# Case study: a 65-residue minibinder and a bacterial Pirin N-terminal domain-containing protein

Target, Pirin N-terminal domain-containing protein: MEIKLYPPNKQGTGQFDNGKITEQKPIGFPGEGSEVMRVGPLFYWAWAKADKVGYIPKHPHQGFEIITYVVSGKAEHGDSLGTKSVVGPGGIQVMQTGSGVWHEEGFVGPNMEGFQI
Starting binder: MKTLAEVVAEALERQQKGPNYKYLVRHYRASEEVNPELVELLVRTKDGRRFILKQKNGFLIIKEL

Predicted complex (target, then binder):
């Protein structure tokens, strides 16, 4: 049985919308600062925060799933296929991106906190 | 109702079965609140290795079972 420990300073960070959305990334992409970039099929784990309203412009995804869990505040989603939704505290959104989709996101405070995995 | 960990585990199993060409958005209400200072996920690889991943007080802990 093997246990490995990664302090916050060995984890990646991210931001969007000029810092209105900030993230700590226990598992991140190459170049983001995370020492862990993959455990089996899991290749991303972000802990996001927004105090006010942060916006992530339309961007493409394909071939994987994105799971959003909201601790507090709201996460808003809109996509190129016409889906619009809001996830509040205790909510989970599972997005299967399929052959491709463009989506945009809102992280709405006060005190928005959540995860994307 | 499902926990966040169960939702993640199911998604990972789908990912490992191969390409999923279908676009879907699903919403669940988590059966348990997630404490952001204590999050636990179970990850299983195609070759049968099993890991517990925890975010605890900002630390990432990875334990192979």
């Amino acid at each position: 049985m093997e246990i490995k420990l990664y302090p916050p300073n060995k984890q990646g960070t991210g931001q969007f919308d000029n810092g209105k959305i900030t993230e700590q990334k226990p598992i991140g992409f190459p170049g983001e600062g995370s020492e862990v970039m993959r455990v089996g099929p899991l290749f991303y784990w972000a802990w996001a925060k927004a105090d006010k309203v942060g916006y992530i412009p339309k961007h493409p995804h394909q071939g994987f799933e994105i799971i959003t869990y909201v601790v507090s505040g709201k996460a808003e989603h809109g996509d190129s296929l016409g889906t619009k939704s809001v996830v509040g505290p205790g909510g989970i959104q599972v997005m299967q991106t399929g052959s491709g989709v463009w989506h945009e996101e809102g992280f709405v405070g006060p005190n928005m906190e959540g995860f994307q995995i | 109702m499902k926990t966040l960990a169960e939702v993640v585990a199911e998604a990972l199993e789908r990912q490992q079965k191969g390409p999923n060409y279908k676009y879907l958005v699903r919403h669940y209400r988590a059966s348990e609140e997630v404490n952001p200072e204590l999050v636990e996920l179970l990850v299983r690889t195609k070759d049968g290795r099993r890991f517990i991943l925890k975010q605890k007080n900002g630390f990432l802990i990875i334990k192979e079972l």

The structures and outcomes described here are all computed, judged from predicted models of the binding interface, and none has been measured.

1. The first mutant carries Q55K and I62Y, compared with the starting binder as the incumbent. Q55, in the binder's third strand, hydrogen-bonds to the target's W45 and lies against W45 and W47. I62, in the fourth strand, pairs backbone to backbone with target K4, while its side chain rests on Y6 and V36. The mutant is an equal predicted binder, so the incumbent stays. K55 gives up the hydrogen bond but reaches P26 and F115 as well as both tryptophans; Y62 keeps the backbone pairing and trades V36 for K4. These gains and losses probably offset one another.

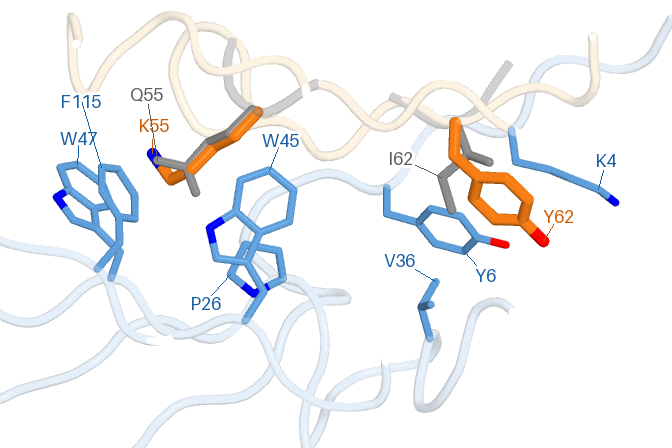
Q55K and I62Y beside target residues K4, Y6, P26, V36, W45, W47 and F115, with the old side chains in gray, the new ones in orange and the target's residues in blue. Only one of the repeated predictions is pictured each time, with dashes for its possible hydrogen bonds; the text counts only contacts that most of the models share.

2. The next mutant combines V7I, Q16I and L24R. V7 and Q16 sit on the binder's helix, V7 against target I67 and I92, Q16 against P41. L24, in the first strand, pairs through its backbone with Q96 and also lays its side chain there. Again the result is an equal predicted binder, and the incumbent is unchanged. I7 keeps I92 but loses I67, I16 still meets P41, and R24 retains both contacts with Q96. The arginine is probably tolerated because Q96 is polar and the backbone pairing survives.

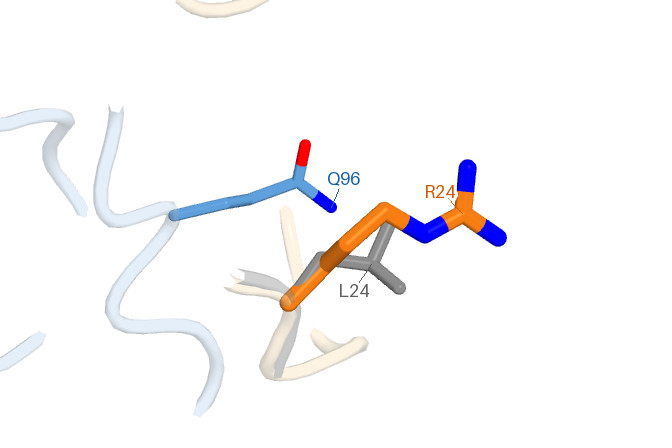
L24R beside target residue Q96.

3. L24R returns here with F59Y and E64K, both in the fourth strand. F59 lies against target L5, P7 and P8; E64 pairs backbone to backbone with E2. This mutant, too, is level with the incumbent as a predicted binder and is not carried forward. Y59 holds on to P7 and P8 but leaves L5, while K64 and R24 keep their backbone pairings. Tyrosine is still a large aromatic ring, which may be why the two prolines remain covered.

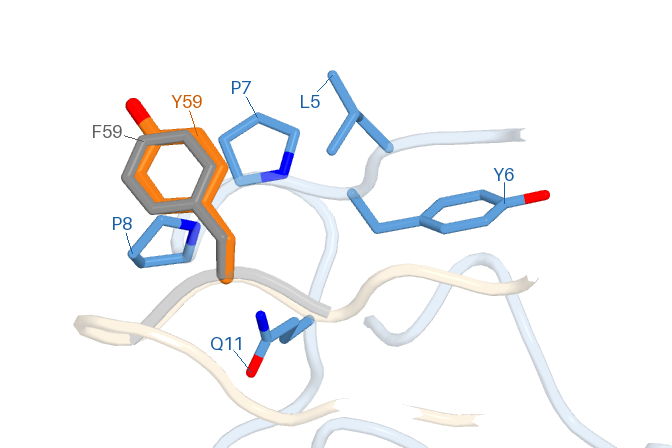
F59Y near target residues L5, Y6, P7, P8 and Q11.

4. Y23P, L24R and Q55N are tried together. Y23, in the loop before the first strand, hydrogen-bonds to target D79 and touches L81, M95, T97 and V101. L24 and Q55 have the roles already described. The predicted binding is no better and no poorer, and the starting binder remains the incumbent. P23 loses the hydrogen bond but still meets L81, T97 and V101, adding G100; N55, a shorter side chain, touches only W45. The model thus absorbs the loss of two polar contacts, though the contacts alone do not show how.

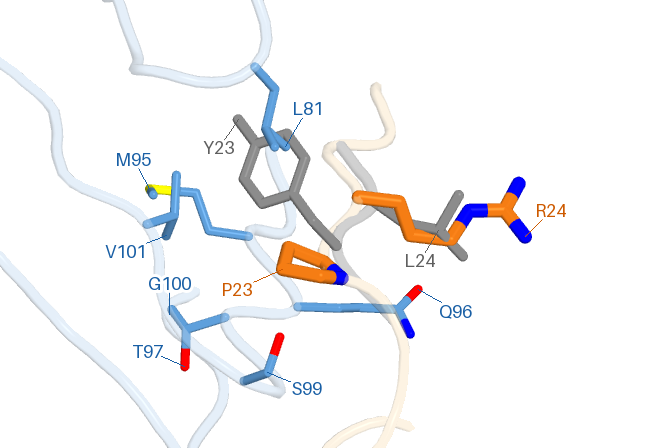
Y23P and L24R near target residues L81, M95, Q96, T97, S99, G100 and V101.

5. Two helix mutations follow, L4Y and A11P. L4 rests on target Y69 and I92, and A11 only grazes E65 and I67. The mutant is a much poorer predicted binder and is dropped. The model no longer places the binder dependably, so no new contacts can be read. Proline is a poor fit inside a helix, which makes A11P a plausible cause, but L4Y is not tested separately.

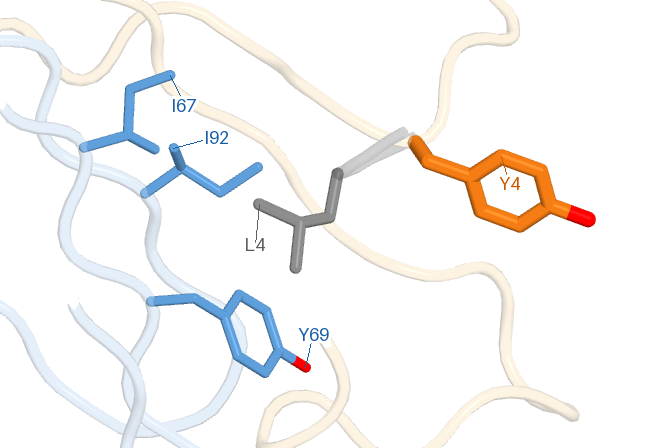
L4Y, laid onto the earlier design's pose, near target residues I67, Y69 and I92.

6. L4F, L24R and Q55F are made together. L4 touches target Y69 and I92, L24 pairs with Q96, and Q55 hydrogen-bonds to W45 while lying against W45 and W47. This mutant is a better predicted binder and becomes the new incumbent. F4 adds I67 and I117 to its contacts, and F55 covers P26, W45, W47 and F115. R24 holds Q96 as before. The likely reason is that large aromatic side chains suit these mostly apolar surfaces, although the shares of L4F and Q55F cannot be separated. L24R has already appeared in three mutants without a gain.

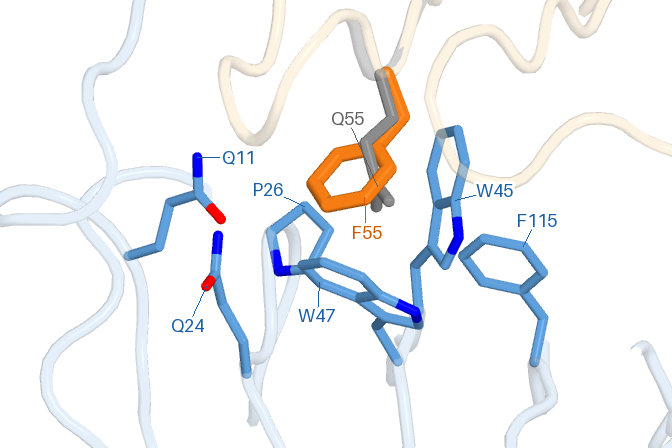
Q55F near target residues Q11, Q24, P26, W45, W47 and F115.

7. On this new incumbent, A30K and G58A alter two loops. A30 pairs through its backbone with target G90 and touches Y69 and I92; G58 uses its backbone to hydrogen-bond to Q11 and Q24. The mutant is a poorer predicted binder, and the incumbent stands. A58 keeps both hydrogen bonds. K30 keeps the pairing with G90 but no longer covers Y69 or I92, perhaps because a long, charged side chain suits that apolar patch less well than a small alanine.

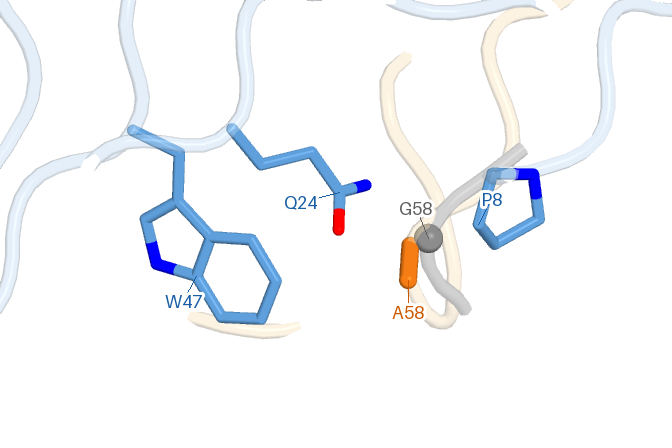
G58A near target residues P8, Q24 and W47.

8. V34I and F51L exchange one apolar side chain for another. V34, in a loop, hydrogen-bonds through its backbone to target Y69 and also lies against it; F51, in the third strand, touches V39. The result is a poorer predicted binder, and neither mutation is kept. Both new residues reproduce the old contacts, so the contacts do not explain the decline.

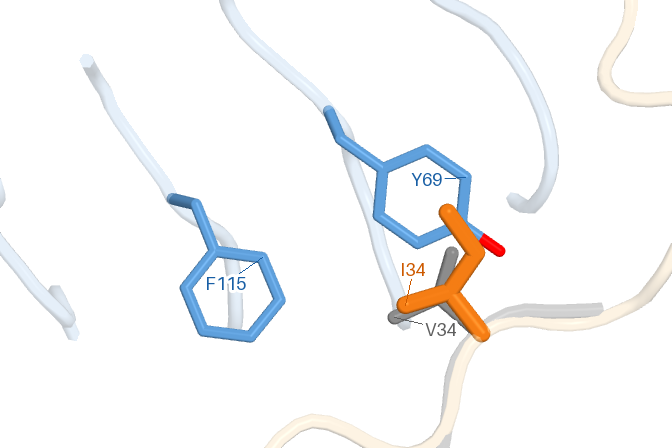
V34I near target residues Y69 and F115.

9. N20T and F55E come next. N20, in a loop, has no steady contact with the target, whereas F55 covers P26, W45, W47 and F115. The mutant is a much poorer predicted binder, leaving the incumbent in place. T20 also makes no steady contact, and E55 retains only W45. A charged, non-aromatic side chain probably cannot replace phenylalanine among these largely apolar residues.

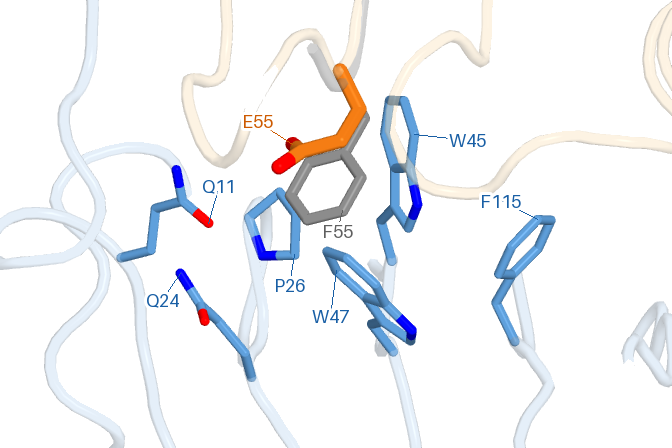
F55E near target residues Q11, Q24, P26, W45, W47 and F115.

10. V7I is paired with L41I. V7, on the helix, touches target I92, and L41, in the second strand, touches W45. Together they make a poorer predicted binder, so the incumbent is retained. I7 still meets I92, and I41 meets both W45 and I117. With nothing lost at either position, the contacts offer no clear reason.

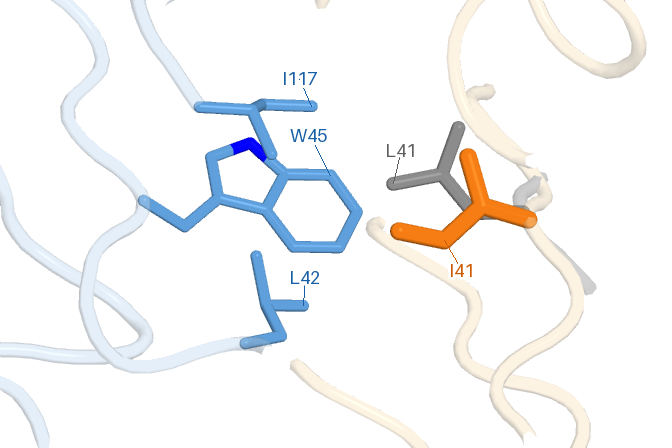
L41I near target residues L42, W45 and I117.

11. A30T and F59V are combined. A30 touches target Y69 and I92 and pairs with G90; F59 covers L5, P7 and P8. This, too, is a poorer predicted binder and is set aside. T30 repeats all of alanine's contacts, but V59 keeps only P7. Losing the larger aromatic surface at position 59 is the likelier cause, though the two mutations are not separated.

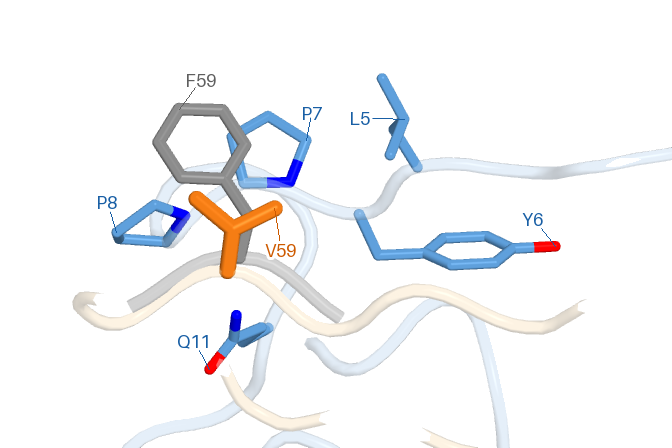
F59V near target residues L5, Y6, P7, P8 and Q11.

12. R14K and Y23Q change two polar contact sites. R14, on the helix, forms a salt bridge with target E65. Y23 hydrogen-bonds to H77 and D79 and touches D79, L81, M95, T97 and V101. The mutant matches the incumbent as a predicted binder and does not replace it. K14 preserves the salt bridge and adds a hydrogen bond to Q96. Q23 gives up H77 and D79 but hydrogen-bonds to the backbone of G100 and touches L81, G98 and V101. Lysine probably serves at position 14 because it keeps the positive charge opposite E65.

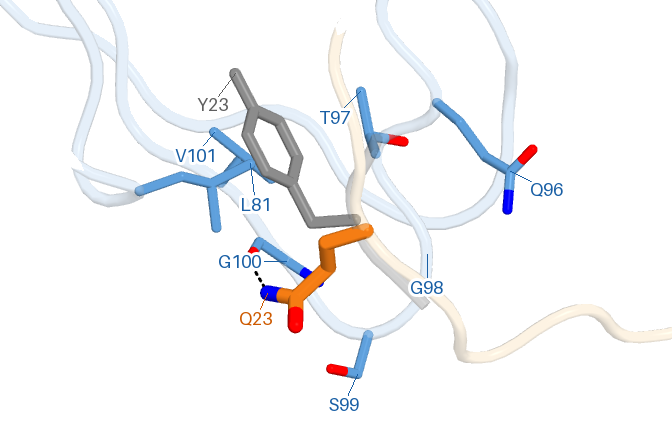
Y23Q near target residues L81, Q96, T97, G98, S99, G100 and V101.

13. V39P, L60A and I62R alter the second and fourth strands. V39 touches target W45 and F115. L60 pairs with Y6 through its backbone and covers Y6, P26, V36 and W45, while I62 pairs with K4 and rests on Y6 and V36. The mutant is a poorer predicted binder, and the incumbent holds. P39 swaps W45 for Y69, A60 touches only P26 beyond its pairing, and R62 brings a positive charge near K4. Lost apolar cover and like charges may both contribute.

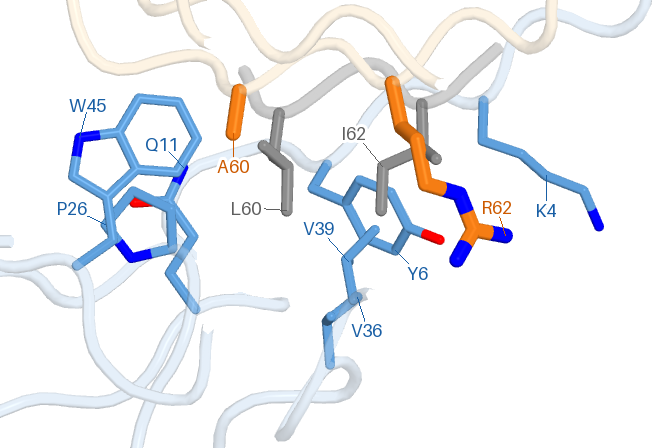
L60A and I62R near target residues K4, Y6, Q11, P26, V36, V39 and W45.

14. Y23P is made again, now with K54Q. Y23 has the hydrogen bonds and contacts described for the mutant with Y23Q, and K54, in the third strand, only brushes target W45. This mutant is a better predicted binder and becomes the incumbent. P23 keeps just L81 and T97, and Q54 still only brushes W45. The contacts therefore do not explain the gain, and neither mutation can be credited alone.

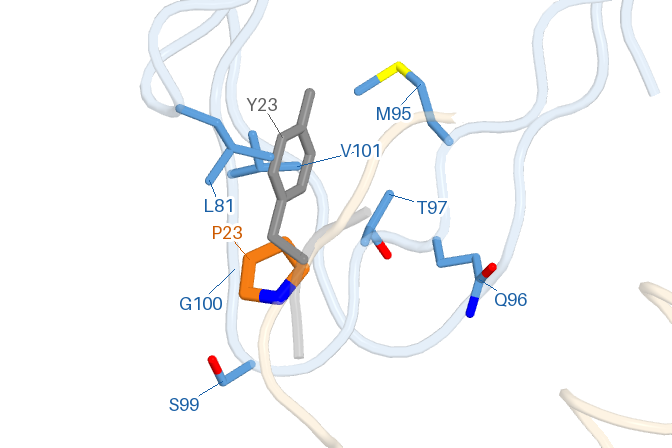
Y23P near target residues L81, M95, Q96, T97, S99, G100 and V101.

15. V8L and L41F enlarge two apolar side chains. V8, on the helix, touches target I67 and I117; L41 touches W45 and I117. The mutant is a much poorer predicted binder and is not kept. L8 loses I67, whereas F41 gains L42. Nearby, F55 loses F115 and the backbone of G58 loses Q24, so the added bulk may disturb neighboring contacts.

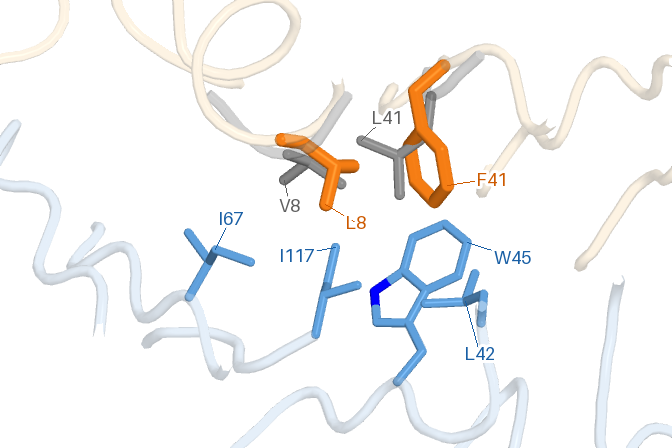
V8L and L41F near target residues L42, W45, I67 and I117.

16. L41R and K63V are tried together. L41 touches target W45 and I117, and K63, in the fourth strand, rests on M1 and I3. The result is a much poorer predicted binder, and the incumbent remains. The model gives the binder no dependable placement, so new contacts cannot be described. Placing a charge where leucine meets W45 and I117 is a plausible cause, but K63V is not ruled out.

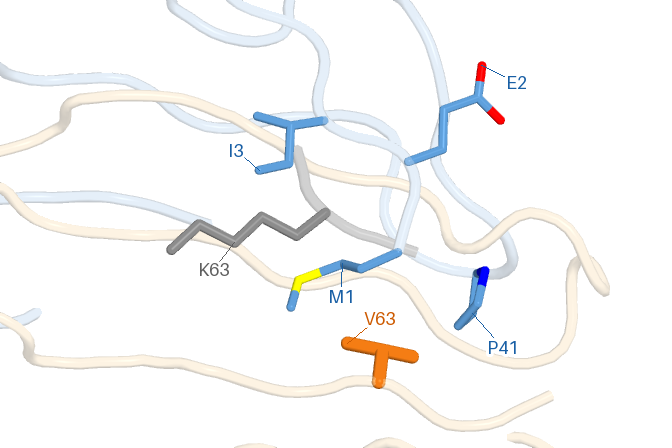
K63V, laid onto the earlier design's pose, near target residues M1, E2, I3 and P41.

17. N20T and E64K each return in a new pairing. N20 now lightly touches target G98 and S99, and E64 pairs through its backbone with E2, placing two negative charges close together. The mutant is a better predicted binder and replaces the incumbent. T20 keeps the same light contacts, K64 keeps the backbone pairing, and neighboring L65 now reaches M1. Replacing like charges with opposite ones probably helps, though N20T is not tested apart from it.

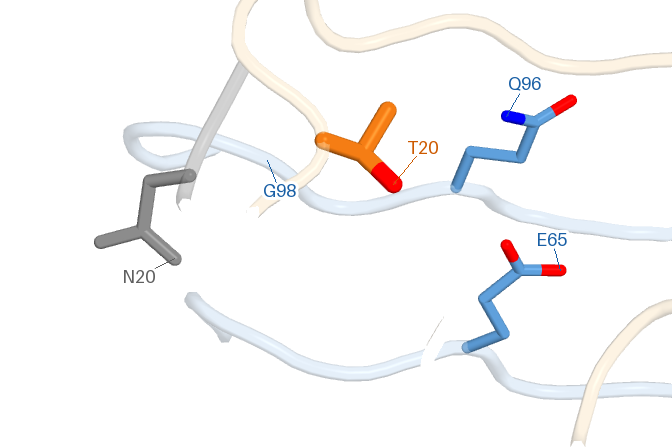
N20T near target residues E65, Q96 and G98, with the old binder laid onto the new pose.

This last mutant is the best design overall, and a much better predicted binder than the start. It carries L4F, N20T, Y23P, L24R, K54Q, Q55F and E64K.

Final binder: MKTFAEVVAEALERQQKGPTYKPRVRHYRASEEVNPELVELLVRTKDGRRFILQFKNGFLIIKKL

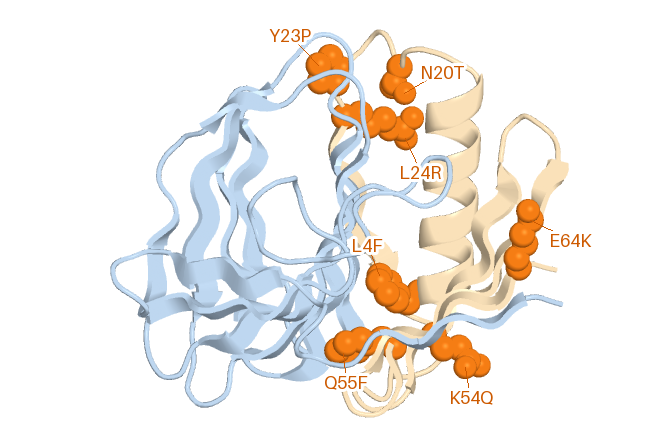
The whole final complex, with the target in pale blue, the binder in pale orange and the side chains that differ from the start as orange spheres.

What this target wants from a binder, as far as the predictions show, is apolar cover framed by strand pairing. The binder's first strand pairs with target I92, V94 and Q96, and its fourth with E2, K4 and Y6. Position 55 favors phenylalanine against P26, W45, W47 and F115; glutamine, lysine and asparagine fit earlier designs without a gain, and glutamate is best avoided. Phenylalanine at position 4 belongs to the same improved mutant, so its own share is uncertain. Position 41 favors leucine, since every mutant replacing it is poorer, always with a second mutation present. Position 59 favors a large aromatic side chain, and position 30 favors a small alanine, with the same caution. Position 14 needs a positive charge facing E65, and position 64 appears to prefer lysine near E2. Position 23 is permissive, and proline there appears in the best design. The predictions advise against proline within the helix, a positive charge beside K4, and trimming the apolar side chain at position 60, though each of these was tried only alongside other mutations.